# Designing a minibinder for a Shewanella dehydratase

The target is 3-hydroxyacyl-ACP dehydratase from Shewanella, an enzyme of fatty acid synthesis.

Target sequence: MTVNKLPRVISAQIQDNTAIVELFVGEDIEYFKGHFDGHPLLPGVVQLDWVLHFFKAHLINDFQFKGCDVIKYQQPILPNMQVTLTMVWKSERSKLEFKYSSASGNHASGKIKVLPHEL

Its site combines helices, strands and loops. Y31, V45, V46, L48, L52, F63 and F65 offer nonpolar surface, while K5, E30, D49 and K66 supply charge.

The binder has 77 residues and starts as: ENFINEPKLSEELKNEKAMKLYLDALRNVLKRMNVPKDVAEDFVKEVEEAIKEGRFGKVRLIVDGEEYVLEIIPPNQ

Predicted starting complex, target first:
């Protein structure tokens, strides 16, 4: 069985340097599995990995991740949530700006430095 | 500073399965930084050791002369 480490994409809208991706964060995602006491949370490094994955899929397919500014985590992403990942590529500053949001408000946001391999 | 992780560590990382999954996600991020696999594994081992020993603070990685920071923060902060 392939380990499910990605959310389900409900829809994606790409316009210029902006990608808006609607995601369903199913409880079956591996990062929620196991017998955790308390409330399962989506780790921040996973949220970062997902941004880079969808950036590759929808905006720039060949790049090097060069770190990020401090990511603001306003509230956790929980199992069975629908969240919107909004990404804006700022090519002049080599910065990918992202935000995870839902009906309950903002979940996380930050600025990621990436270097495309195109000249 | 250039960060490569979240600022807060969950108490759930005391669980061996949760730790393995966290470290696998970290490996994915390091791969996107074009870190050689042996360097990435050394860094992952250092992070794992720090978390298991309750050593909080910044763990540093140098790639192509640039310094990156993984910050381990106690769950209660």
């Amino acid at each position: 069985m392939t380990v499910n480490k990605l959310p389900r994409v409900i829809s994606a809208q790409i316009q210029d340097n902006t990608a808006i991706v609607e995601l369903f964060v199913g409880e079956d995602i591996e990062y929620f599995k196991g017998h955790f006491d308390g409330h399962p949370l989506l780790p921040g490094v996973v949220q970062l990995d997902w941004v880079l994955h969808f950036f590759k899929a929808h905006l720039i397919n060949d790049f090097q991740f060069k770190g990020c500014d401090v990511i603001k985590y306003q509230q956790p992403i929980l199992p069975n949530m629908q969240v919107t990942l909004t990404m804006v590529w700022k090519s002049e500053r080599s910065k990918l700006e992202f935000k995870y949001s839902s009906a309950s408000g903002n979940h996380a946001s930050g600025k990621i430095k990436v270097l495309p391999h195109e000249l | 500073e250039n960060f490569i992780n979240e600022p807060k560590l969950s108490e759930e990382l005391k669980n061996e399965k949760a730790m393995k999954l966290y470290l696998d996600a970290l490996r994915n991020v390091l791969k996107r930084m074009n870190v050689p696999k042996d360097v990435a594994e050394d860094f992952v081992k250092e992070v794992e050791e720090a978390i298991k020993e309750g050593r909080f603070g910044k763990v540093r990685l140098i790639v192509d002369g640039e310094e990156y920071v993984l910050e381990i923060i106690p769950p209660n902060q």

All structures and binding outcomes here are computer predictions, not measurements. Each design is made from and compared with the current lead, initially the starting sequence.

## 1. P7E and Y22E

Binder loop residue P7 rests on target Y73, and Y22, in the binder's first helix, on target V45. Do P7E and Y22E compromise recognition?

Result: Yes, predicted recognition is severely compromised, and the lead stands. No reliable pose emerges. A carboxylate beside nonpolar V45 may be costly, but neither replacement is tested alone.

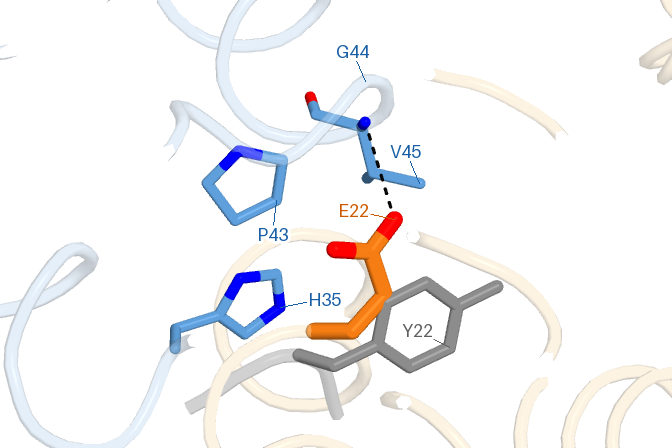
Y22E near target H35, P43, G44 and V45, with the old side chain gray, the new orange and target residues blue. Throughout, dashed lines are the polar contacts of just the one model drawn; the text follows the consensus of the predictions, so the two can differ.

## 2. P7E and E66R

Binder P7 touches target Y73, while E66, in the binder's second strand, forms a salt bridge with target K66. Is P7E with E66R an upgrade?

Result: No, a predicted downgrade, so it is dropped. The binder's placement is uncertain. Arginine may repel K66, or losing proline may loosen the loop.

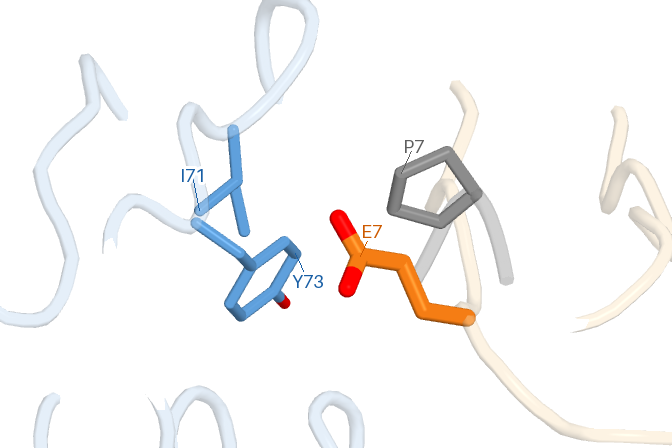
P7E overlaid on the earlier pose, near target I71 and Y73.

## 3. D24K

Binder helix residue D24 pairs with target K5. How would D24K change the interaction?

Result: It is predicted to weaken it, so D24 stays. The lysine gains a salt bridge to target E30 but sits near K5, where repulsion and the lost pairing probably outweigh that gain.

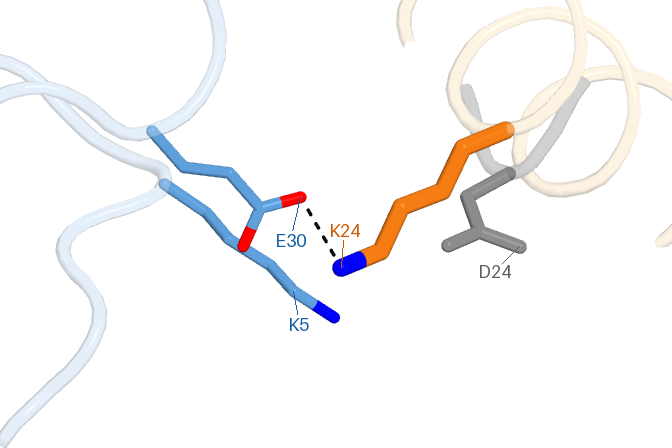
D24K with target K5 and E30.

## 4. Y68F

Binder strand residue Y68 lies against target K66 and G67, hydrogen bonding to K66. Does Y68F leave binding better or worse?

Result: Better, by prediction, and it becomes the lead. Phenylalanine keeps the packing without the hydrogen bond. Binder F3 and I4 gain contact with target F65 and L48 respectively, so the benefit may be indirect.

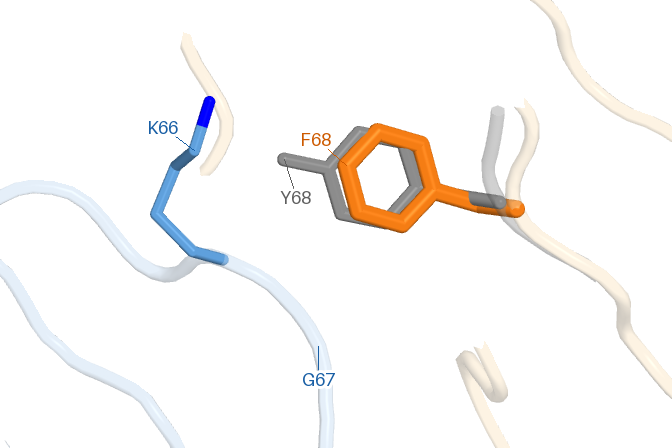
Y68F beside target K66 and G67.

## 5. L26A and N28D

In the binder's helix, L26 contacts target V45 and N28 grazes target D49. Do L26A and N28D compromise recognition?

Result: Yes, modelled recognition falls sharply, and both are discarded. No pose is dependable. Alanine plausibly removes useful packing, while aspartate may repel D49.

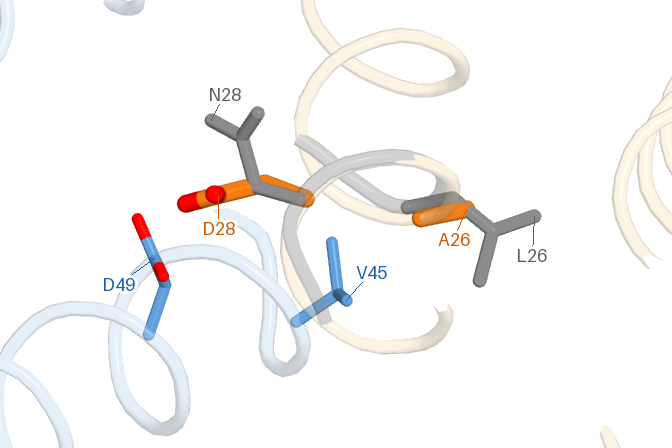
L26A and N28D overlaid on the earlier pose, near target V45 and D49.

## 6. R32Y and F68Y

Binder helix residue R32 forms a salt bridge with target D49, touches L52 and shares a backbone hydrogen bond with F65. Binder F68 rests on target K66 and G67. Is R32Y with F68Y an upgrade?

Result: Yes, a predicted upgrade and the new lead. Y32 keeps the backbone bond and covers target L52 and F63, while Y68 regains its hydrogen bond. Only R32Y now differs from the start, suggesting that a ring suits this nonpolar patch better than arginine.

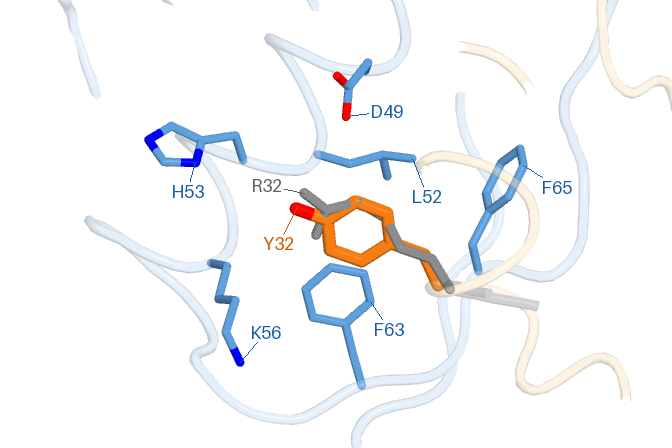
R32Y among target D49, L52, H53, K56, F63 and F65.

## 7. N5I and A25F

Binder loop residue N5 brushes target L48, and binder helix residue A25 nestles against target Y31, V45 and V46. How would N5I with A25F change the interaction?

Result: It is expected to weaken it greatly, so the lead holds. I5 meets target L48, and F25 contacts V45, L48 and D49. Binder D24 loses its salt bridge, perhaps because the ring crowds the helix.

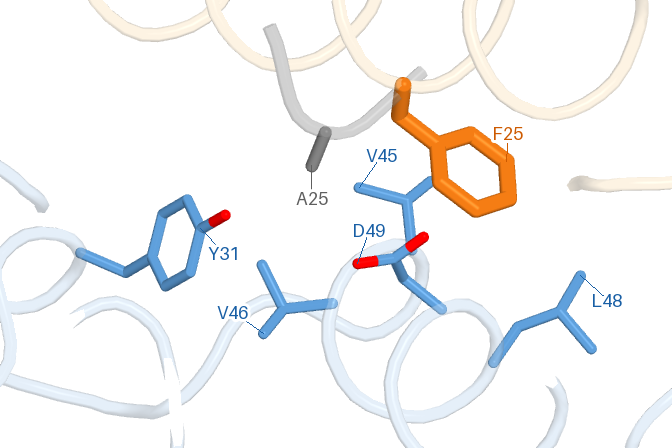
A25F among target Y31, V45, V46, L48 and D49.

## 8. E66D

Binder E66 pairs with target K66. Does the shorter side chain of E66D leave binding better or worse?

Result: Neither; predicted binding looks about equal, and E66 stays. D66 has no steady contact, but the pose shifts and binder V63 gains a backbone hydrogen bond to target K66, which may compensate.

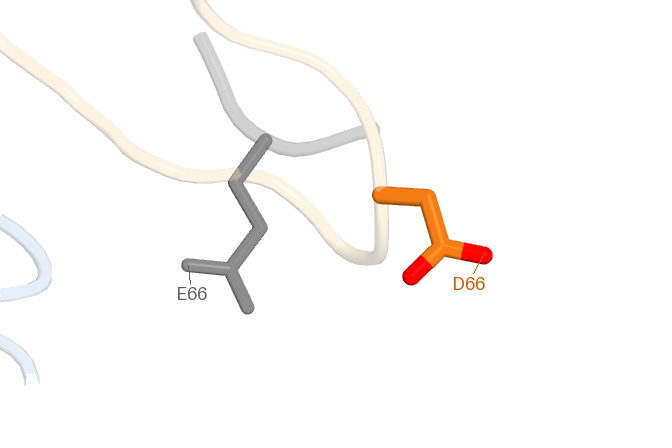
E66D with the old binder overlaid on the new pose and no target residue close enough to draw.

## 9. N5L and N28G

Binder N5 scarcely reaches target L48, and binder N28 now hydrogen bonds to target D49. Do N5L and N28G compromise recognition?

Result: No, predicted recognition improves, and both enter the lead. L5 settles against target V45 and L48, while G28 only skims D49. The added nonpolar packing may outweigh the lost bond, though the replacements are not separated.

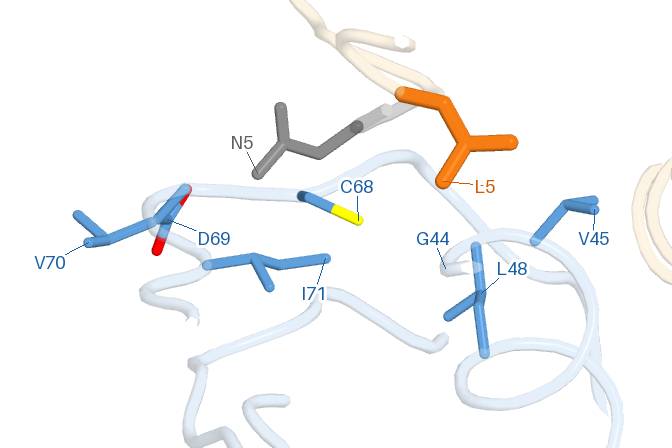
N5L near target G44, V45, L48, C68, D69, V70 and I71.

## 10. F3N and A25V

Binder loop residue F3 makes a backbone hydrogen bond with target C68, and binder A25 sits against target Y31, V45 and V46. Is F3N with A25V an upgrade?

Result: No, a large predicted downgrade, and neither is kept. N3 preserves the bond, and V25 adds target D49 to its contacts, which leaves the drop largely unexplained. Valine's branching may suit this helix poorly.

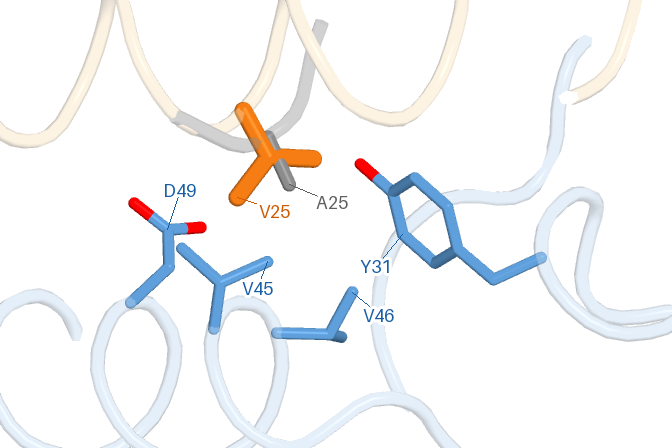
A25V against target Y31, V45, V46 and D49.

## 11. A25D and L26Y

Binder A25 contacts target Y31, V45 and V46, while its neighbor L26 just reaches V45. How would A25D with L26Y change the interaction?

Result: It is predicted to weaken it severely, leaving the lead unchanged. No trustworthy pose appears. Burying a charge at position 25 is a plausible cost, as is tyrosine's bulk.

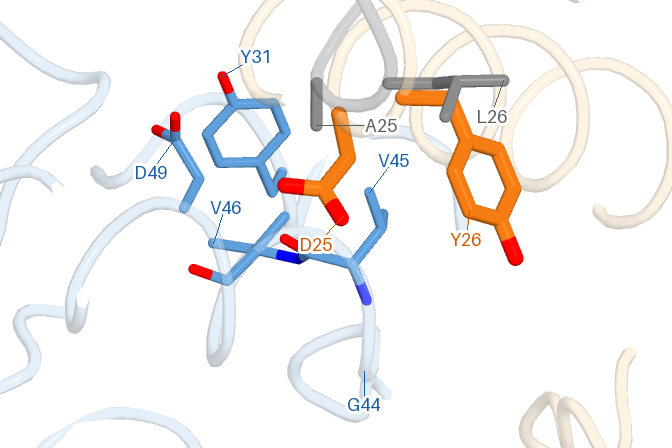
A25D and L26Y overlaid on the earlier pose, near target Y31, G44, V45, V46 and D49.

## 12. N15S and Y32K

Binder loop residue N15 hydrogen bonds to target G34's backbone and touches F36. Binder Y32 covers target L52 and F63, with a backbone bond to F65. Do N15S and Y32K leave binding better or worse?

Result: Much worse, as modelled, so both are dropped. The pose shifts, S15 merely touches target G34, and K32 forms a salt bridge with target D49 and a backbone bond to Q64. These apparently cannot replace the lost contacts.

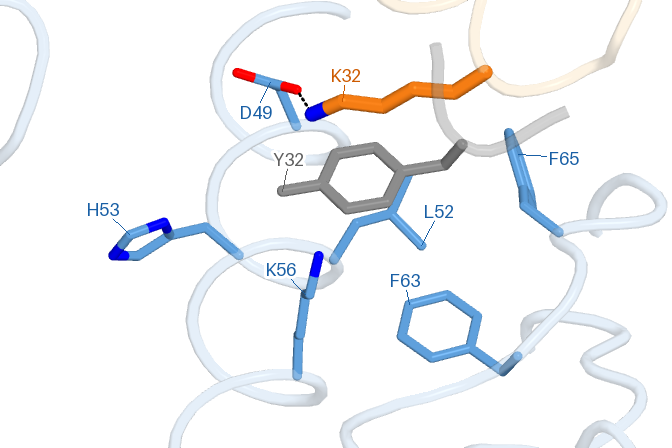
Y32K among target D49, L52, H53, K56, F63 and F65.

## 13. A25L and V29T

Binder A25 meets target Y31, V45 and V46. One turn along, V29 rests on target L48, D49 and F65. Do A25L and V29T compromise recognition?

Result: Yes, computed recognition suffers heavily, and the lead stands. The binder cannot be placed reliably. Leucine may be too large, and threonine's hydroxyl may fit poorly on mostly nonpolar surface.

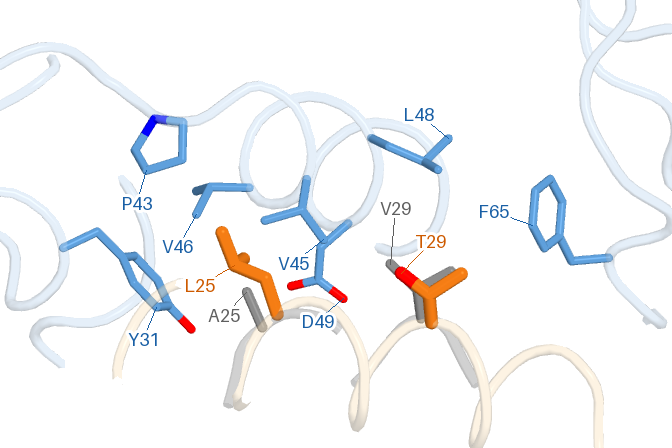
A25L and V29T overlaid on the earlier pose, near target Y31, V45, V46, L48, D49 and F65.

## 14. D24L

Binder D24 holds its salt bridge to target K5. Is D24L an upgrade?

Result: No, a steep predicted downgrade, so D24 remains. There is no convincing pose. Together with D24K, this suggests that negative charge opposite K5 matters.

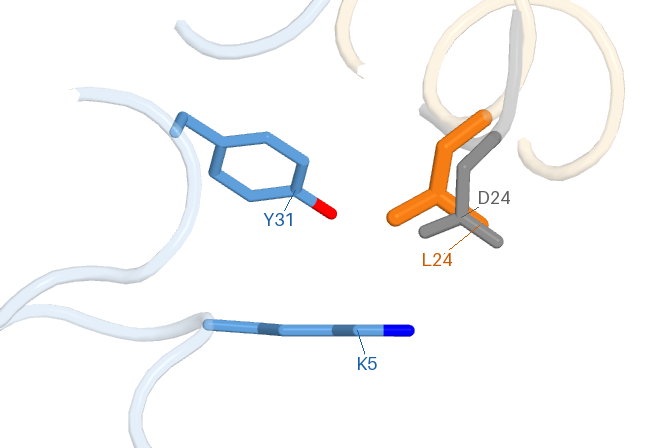
D24L overlaid on the earlier pose, near target K5 and Y31.

## 15. L21A and L26F

Binder helix residue L21 leans on target E30 and Y31, and binder L26 grazes target V45. How would L21A with L26F change the interaction?

Result: It is expected to weaken it greatly, and neither is retained. A21 reaches only target Y31, F26 presses on target V45, and binder F3 loses its backbone bond. Reduced coverage at 21 or crowding at 26 could be responsible.

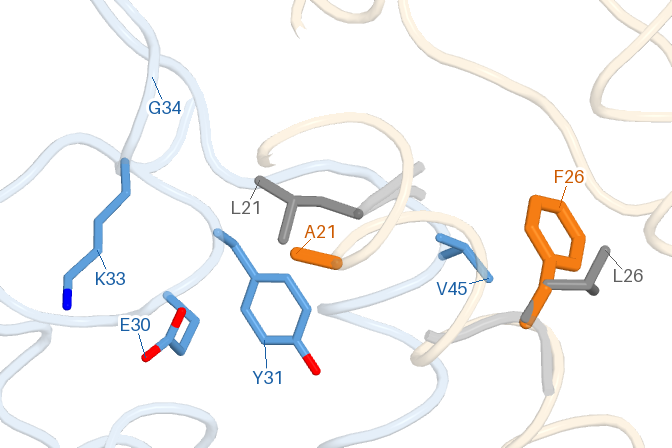
L21A and L26F with target E30, Y31, K33, G34 and V45.

## 16. I4L

Binder loop residue I4 makes only glancing contact with target L48, F65 and C68. Does I4L leave binding better or worse?

Result: Better, by prediction, and it takes the lead. L4 fits against target F65, and binder F3 gains packing with target C68. Moving the side chain's branch outward probably improves the fit to the ring.

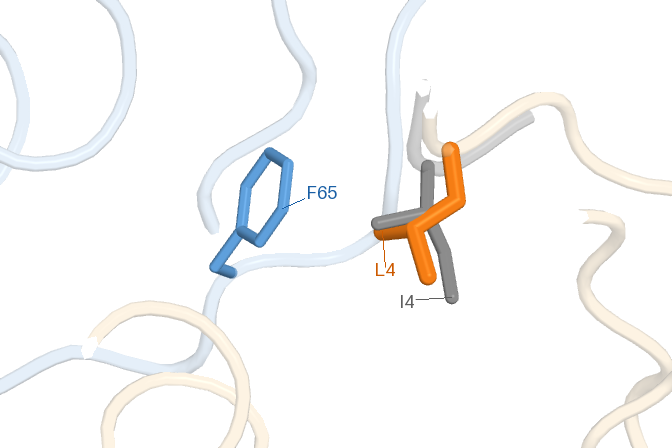
I4L beside target F65.

## 17. L21V and G28N

Binder L21 now spans target E30, Y31 and K33, while binder G28 skims target D49. Do L21V and G28N compromise recognition?

Result: Yes, predicted recognition is compromised, and the current lead stays. N28 hydrogen bonds to target Y31 and D49, but V21 retains only Y31, and binder L5 loses target L48. The lost packing may outweigh the new bonds.

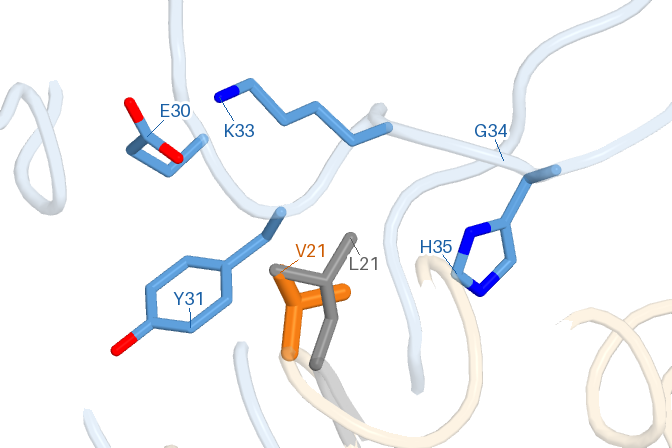
L21V near target E30, Y31, K33, G34 and H35.

## The final design

Design 16 is the best overall, with predicted binding far better than the start. It carries I4L, N5L, N28G and R32Y.

Final sequence: ENFLLEPKLSEELKNEKAMKLYLDALRGVLKYMNVPKDVAEDFVKEVEEAIKEGRFGKVRLIVDGEEYVLEIIPPNQ

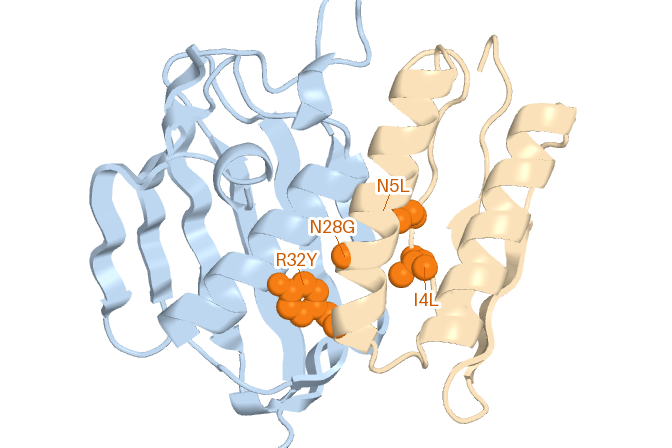
The final complex, with the target pale blue, the binder pale orange and side chains that differ from the start as orange spheres.

## What this target wants

The predictions favor a binder helix with a largely nonpolar face: L21 on target E30, Y31 and K33, Y22 and a small A25 on target V45, V29 on target L48 and F65, and aromatic Y32 on target L52 and F63. They also favor acidic D24 opposite target K5, and leucines at binder positions 4 and 5 reaching target F65, V45 and L48. Polar contacts from binder positions 28, 66 and 68 appear dispensable.

The predictions argue against removing the charge at binder position 24. They also disfavor designs that enlarge A25, shorten L21, replace L26 or put lysine at 32, although each of those changes is seen only alongside another replacement.